Client: Which surface of the target, a response regulator, does this 66-residue minibinder cover?

Target: MCKTLMIDDNPIEHLIMQKLFDHYEVFEDTAHTLDGSTIISFLEENHQDLSVLPDVIFLDLHMPYSGWQFLTDLEHLMPSLHKQPDVFIVSSSIDYRDKQRANEFSAVKGFISKPLPKQKLDEIVGIYLPNKIMAN

Starting binder: MARRRLSPEEFRRIVRRMRRIEERAGGRVQVLNGRSILFVIRRSDPEQRRAGLRLLEILIEAAERR

Co-folded model of the target and the binder:
């Protein structure tokens, strides 16, 4: 239904996020990767496959292949994708300039400080899983 | 920095371990460009969810041994 993809080079962050999704019973299928540079090629190779392409990407900024580079490369790829993912940046950054920069990318629908708060998760779930009621 | 480089040998060992888990649980592990791992966790399938969380624990262990 809603296909999610998480890109973060820290595997602990993936465990935290997956346990959050498990706890609130949201996002049935989540793809996990530590390297955004290989994901650009993957999306390009599967650009017509709606069953593979993500609907939502949770993106970290501070990686060797940075989240900013991922967004730049995604922007160039977006016209060829048969489904355009929405990106939510999930970052430890408190720099307001990062939030301003993120607004320059049309795919970015949110900029969220780690850890992802329940309120923000509820907002995202409401967009993509409108019939889902989160527990607690 | 949180980035830890795995040697090619360490990477292959991790992939073999992860594929053994995939075989038993029916999960899906892909190696992209010979250098990165992509896998899906289906949380409503108890065996796939448990396998996927175990895959994340393997990656965490590998990062901590560095």
């Amino acid at each position: 239904m809603c296909k999610t993809l998480m890109i973060d080079d820290n595997p602990i962050e993936h465990l935290i996020m997956q346990k959050l999704f498990d706890h609130y019973e949201v996002f049935e299928d989540t793809a996990h990767t530590l390297d955004g540079s290989t994901i650009i090629s993957f999306l390009e190779e599967n650009h017509q496959d709606l069953s593979v392409l993500p609907d939502v990407i949770f993106l970290d900024l501070h990686m060797p292949y940075s989240g900013w580079q991922f967004l730049t490369d995604l922007e160039h790829l977006m016209p060829s994708l048969h489904k355009q993912p929405d990106v939510f940046i999930v970052s430890s950054s408190i720099d307001y300039r990062d939030k301003q920069r993120a607004n320059e990318f049309s795919a970015v629908k949110g900029f969220i400080s780690k850890p992802l708060p329940k309120q923000k998760l509820d907002e995202i779930v409401g967009i993509y899983l409108p019939n889902k009621i989160m527990a607690n | 920095m949180a980035r830890r480089r795995l040697s090619p040998e360490e990477f292959r060992r991790i992939v073999r371990r992860m594929r053994r888990i995939e075989e038993r649980a029916g999960g899906r592990v892909q190696v992209l460009n010979g250098r990165s791992i992509l896998f899906v966790i289906r949380r409503s399938d108890p065996e796939q969810r448990r396998a996927g969380l175990r895959l994340l624990e393997i990656l965490i262990e590998a990062a901590e041994r560095r």

Consultant: It covers an exposed strand and the helices on either side. The binder's second strand pairs with target Thr30 to Thr33, its second helix lies along target Pro11 to Asp22, and binder Leu32 and Leu38 rest against target Phe42. Every structure and binding effect here is computed, not measured. Each mutant is made from, and compared with, the best design so far, the template.

Client: Is p.Ser44Asp an upgrade for the binder?

Consultant: No, more of a predicted sidegrade, so the template stays. Loop residue Ser44 hydrogen-bonds to target Glu28. Aspartate makes a backbone hydrogen bond there but brings like charges together. Binder Arg43 gains salt bridges to target Asp22 and Glu28, which may offset the repulsion.

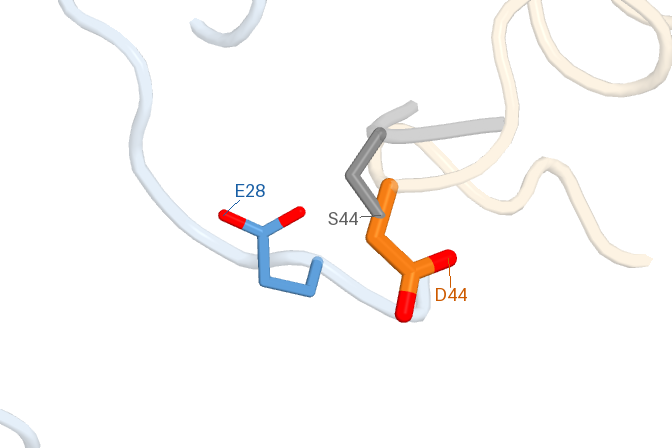
Binder p.Ser44Asp beside target Glu28, with the old side chain gray, the new one orange and the target residue blue. Throughout, dashed lines are the polar contacts of just the one model drawn; the discussion ignores those that don't recur across predictions.

Client: Is the p.Phe39Gly mutant likely to gain or lose affinity?

Consultant: It is predicted to lose a great deal. Phe39, in the second strand, lies against target His32, and their backbones hydrogen-bond. With glycine, the binder cannot be placed reliably. Losing the ring and loosening the strand could both contribute.

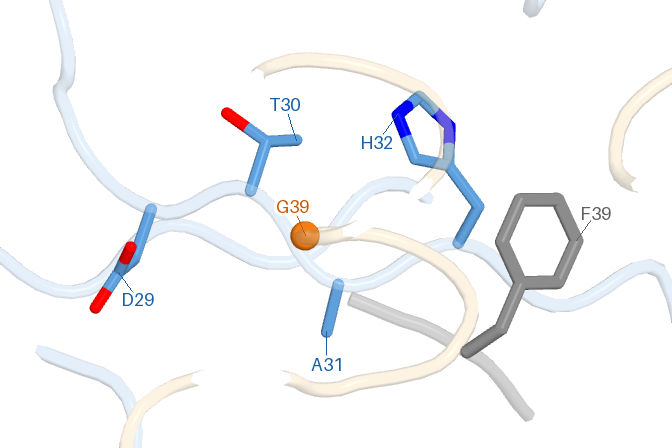
Binder p.Phe39Gly laid onto the template's pose, with target Asp29 to His32.

Client: Would p.Ile41Lys be a step backward?

Consultant: Yes, predicted binding worsens sharply. Ile41, on the same strand, nestles against target Gln18 and His32. Lysine keeps the backbone hydrogen bond to target Thr30 but loses both packing contacts, suggesting that a flexible, charged chain cannot replace a branched hydrophobic one here.

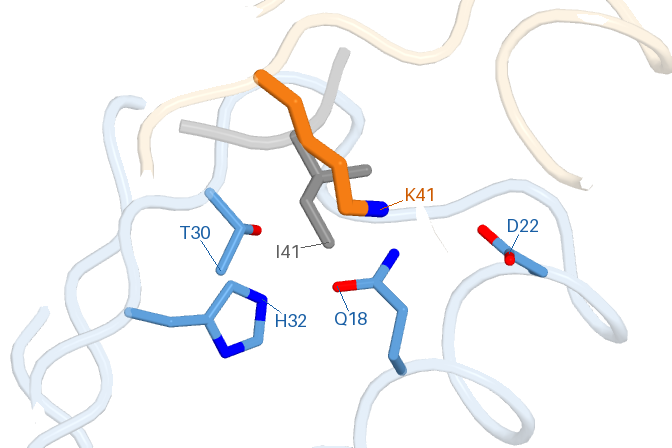
Binder p.Ile41Lys with target Gln18, Asp22, Thr30 and His32.

Client: How does p.Ile37His alter the interaction?

Consultant: The modelled interaction is greatly diminished. Strand residue Ile37 makes a backbone hydrogen bond to target Thr33, whereas histidine only grazes target His32 and Thr33. Binder Arg35 and Ser36 also lose contacts. Despite gains elsewhere, the polar ring probably unsettles this end of the strand.

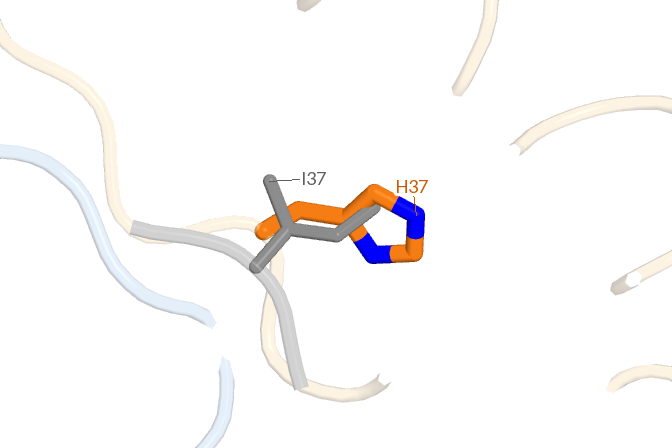
Binder p.Ile37His, with no target residue near enough to draw.

Client: Does p.Ser44Val weaken or strengthen binding?

Consultant: It weakens predicted binding. Valine lacks serine's hydroxyl, and the loop's hydrogen bond to target Glu28 disappears. Since aspartate retains a bond there and is tolerated, this position seems to prefer a polar residue.

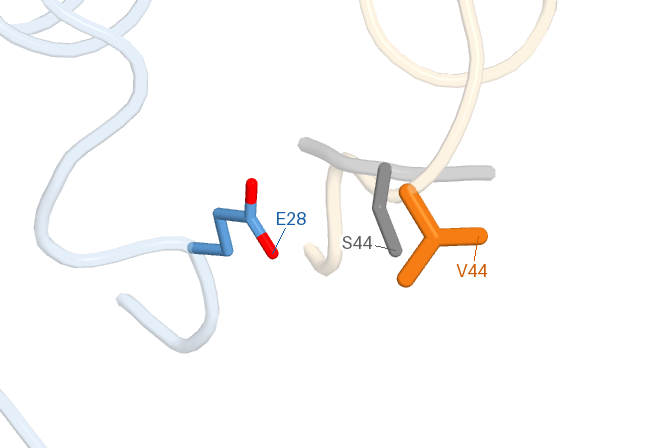
Binder p.Ser44Val beside target Glu28.

Client: Is p.Leu53Tyr an upgrade?

Consultant: No, it is predicted to be a sidegrade and is not kept. Leu53, in the second helix, touches target Gln18. Tyrosine also reaches target Leu15, Lys19 and Asp22 and adds hydrogen bonds. The cost of stripping water from polar groups may cancel the benefit of that wider contact.

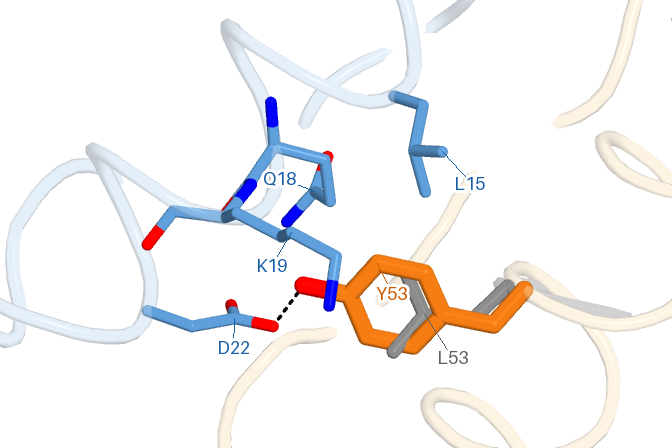
Binder p.Leu53Tyr with target Leu15, Gln18, Lys19 and Asp22.

Client: Should p.Phe39Trp gain or lose affinity?

Consultant: A large loss is expected. Tryptophan preserves the backbone bond and packing with target His32 and even reaches target Leu34. Binder Arg49 loses touch with target Asp22, but the contacts do not really explain so large a drop.

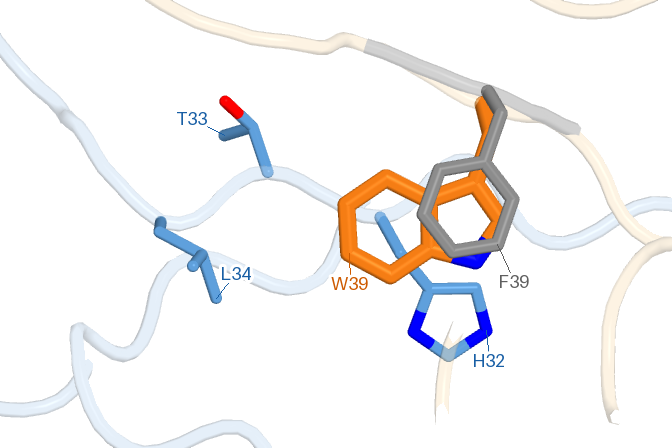
Binder p.Phe39Trp with target His32, Thr33 and Leu34.

Client: Would p.Ile37Val be a step backward?

Consultant: No, a predicted step forward, and this mutant becomes the template. Valine keeps the backbone hydrogen bond to target Thr33, while neighbouring binder Leu38 now meets target Ile39. Valine is smaller than isoleucine but shares the beta branching that suits strands, so it may let the strand settle differently.

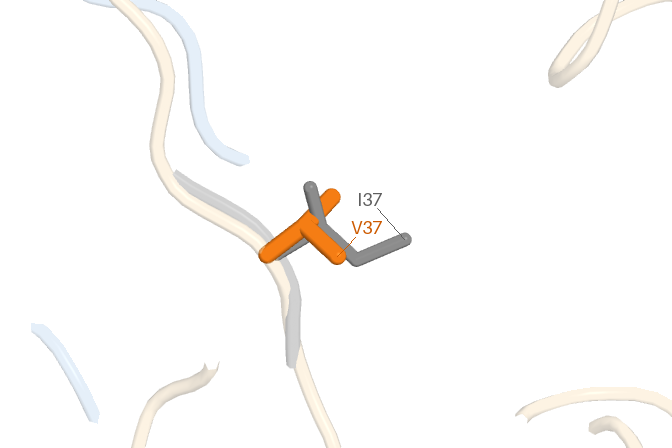
Binder p.Ile37Val, with no target residue within drawing range.

Client: What does p.Ala2Asn do to the interaction?

Consultant: It leaves the predicted interaction essentially unaltered, and the template stands. Ala2, in the binder's N-terminal loop, only brushes target Asp9, and asparagine finds no lasting partner, so there seems little to lose.

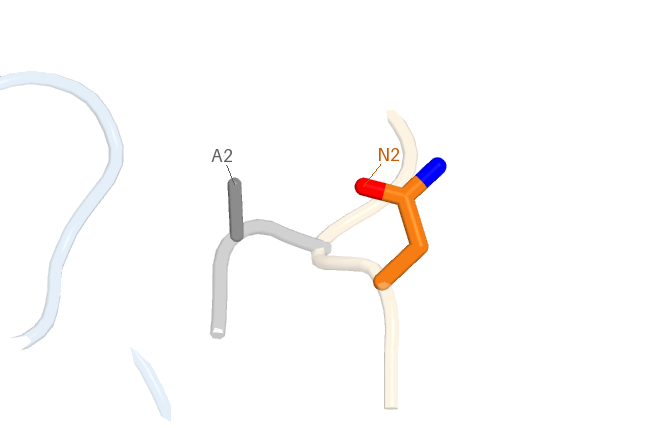
Binder p.Ala2Asn, with the old binder laid onto the new pose and no target residue near enough to draw.

Client: Does p.Leu56Gly weaken or strengthen binding?

Consultant: It severely weakens predicted binding. Leu56, in the second helix, sits against target His14 and Leu15, while glycine scarcely reaches target Pro11 and Leu15. The replacement probably leaves a gap in the hydrophobic packing and may destabilize the helix too.

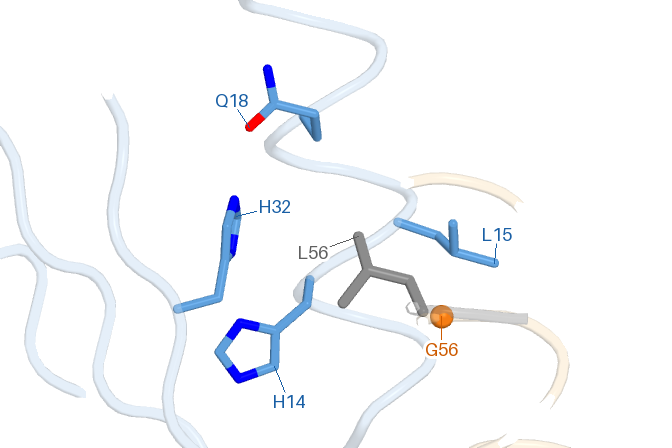
Binder p.Leu56Gly with target His14, Leu15, Gln18 and His32.

Client: Is p.Arg43Tyr an upgrade?

Consultant: No, a major predicted downgrade. Loop residue Arg43 lies among target Asp22, Glu25 and Glu28 and hydrogen-bonds to the backbone of target Glu25 and Val26. Tyrosine keeps most contacts, adds target Phe27 and removes a like charge near target Lys132. However, it loses the Val26 bond and the positive charge, which this acidic patch probably favors.

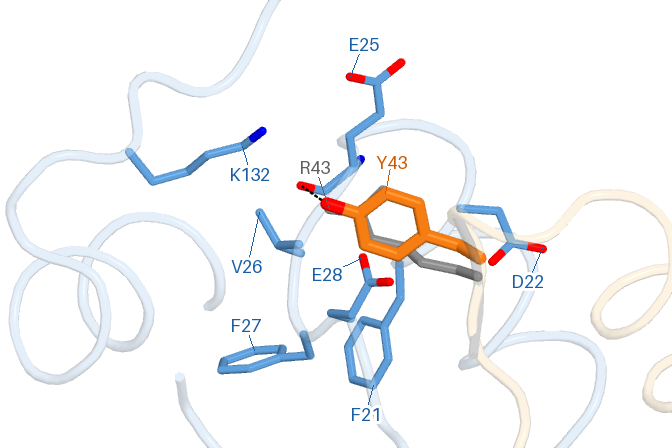
Binder p.Arg43Tyr with target Phe21, Asp22, Glu25 to Glu28, and Lys132.

Client: Is p.Val40Thr likely to gain or lose affinity?

Consultant: Likely neither; predicted affinity holds, and the template keeps valine. Strand residue Val40 touches target Asp29 and Ala31, and threonine touches target Asp29 and Thr30. Their similar branched shapes may explain the tolerance.

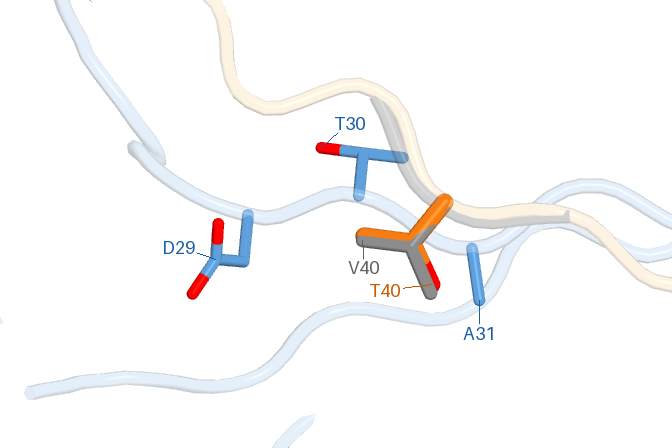
Binder p.Val40Thr with target Asp29, Thr30 and Ala31.

Client: Would p.Met1Asn be a step backward?

Consultant: No, it is a predicted step forward and joins the template. The binder's terminal methionine only skims target Asp9, and asparagine makes no persistent contact, so the contacts leave this gain unexplained.

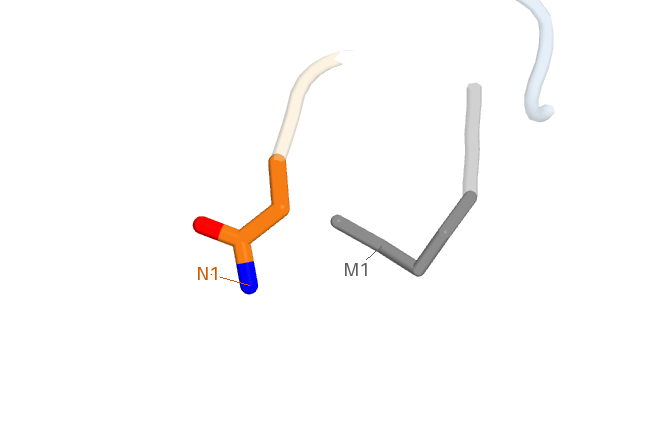
Binder p.Met1Asn, with the old binder laid onto the new pose and no target residue within drawing range.

Client: How does p.Asn33Pro alter the interaction?

Consultant: The computed interaction is much diminished. Asn33, in the loop between the binder's strands, rests on target Thr38, which proline hardly reaches. Binder Leu32 also loses target Phe42, and binder Arg35 loses target Thr38. Proline's constrained backbone plausibly distorts the turn and displaces its neighbours.

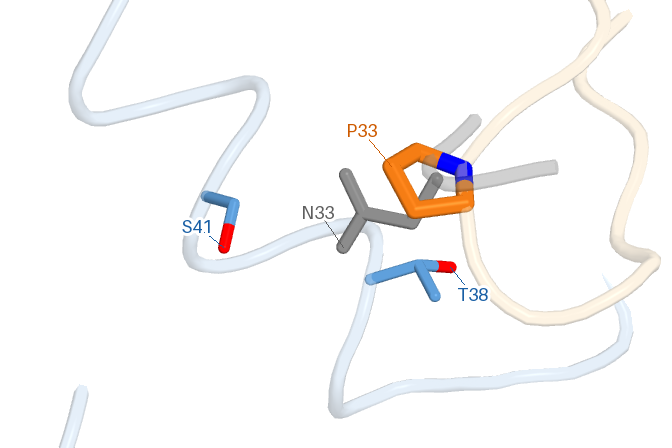
Binder p.Asn33Pro with target Thr38 and Ser41.

Client: Does p.Phe39Thr weaken or strengthen binding?

Consultant: It greatly weakens predicted binding. Phenylalanine's packing and backbone bond with target His32 vanish, with nothing stable in their place, and binder Ser36, Val40 and Ile41 lose contacts too. Threonine generally suits strands, so that property alone appears insufficient.

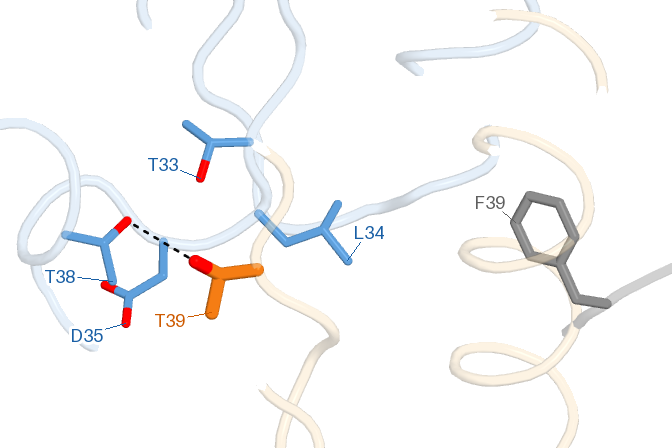
Binder p.Phe39Thr, with the old binder laid onto the new pose, beside target Thr33, Leu34, Asp35 and Thr38.

Client: Is the reversion p.Val37Ile an upgrade?

Consultant: No, a predicted sidegrade, so valine stays. The backbone bond to target Thr33 survives, while binder Leu38 loses target Ile39. That contact therefore cannot securely explain the earlier gain, and valine's advantage is not evident in this template, which carries Asn1.

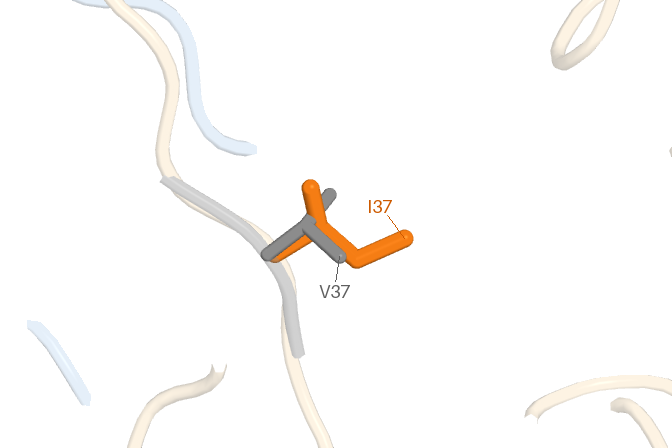
Binder p.Val37Ile, with no target residue close enough to show.

Client: Should p.Phe39Gln gain or lose affinity?

Consultant: A heavy loss is predicted. Where phenylalanine holds against target His32, glutamine yields no trustworthy binding arrangement to inspect. With glycine, threonine and tryptophan also faring badly, the position seems to need a ring of about phenylalanine's size.

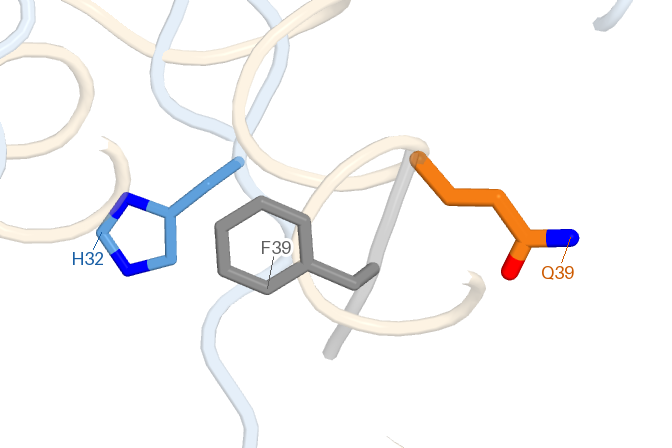
Binder p.Phe39Gln laid onto the template's pose, beside target His32.

Client: Which design comes out best overall?

Consultant: The p.Met1Asn+p.Ile37Val mutant: NARRRLSPEEFRRIVRRMRRIEERAGGRVQVLNGRSVLFVIRRSDPEQRRAGLRLLEILIEAAERR

Its predicted binding is far better than the starting binder's, and its interface is modelled with confidence. Binder Arg3 now forms a salt bridge with target Asp9, and binder Leu32 and Leu38 reach target Ile39, although binder Arg42 no longer bridges to target Asp29.

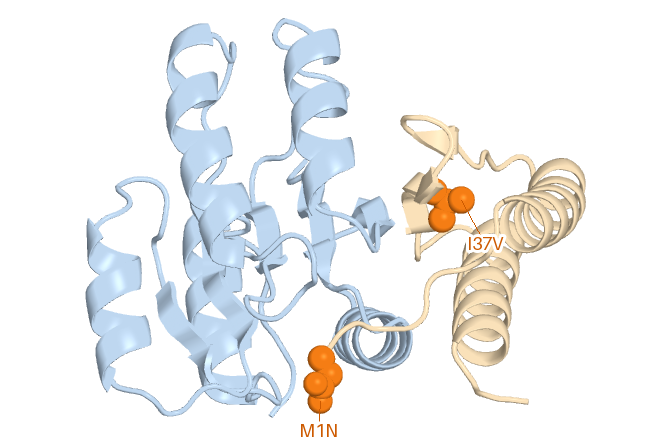
The final complex, target pale blue and binder pale orange, with the side chains of p.Met1Asn+p.Ile37Val as orange spheres.

Client: So what does this target want from a binder?

Consultant: The predictions favor a strand paired with target Thr30 to Thr33, carrying phenylalanine at binder position 39, a branched hydrophobic residue like isoleucine at 41, and valine or isoleucine at 37. Around it, they favor binder Leu56 against target His14 and Leu15, binder Arg43 in the acidic patch, and a polar residue at binder position 44 bonding to target Glu28. Asparagine is preferred to methionine at the binder's first position, for unclear reasons, while positions 2, 40 and 53 tolerate the replacements tried.

In the binder, they argue against glycine at packing positions, proline in the turn at 33, histidine at 37, lysine at 41 and valine at 44. They also disfavor tryptophan at 39 and tyrosine at 43, even though both touch more of the target.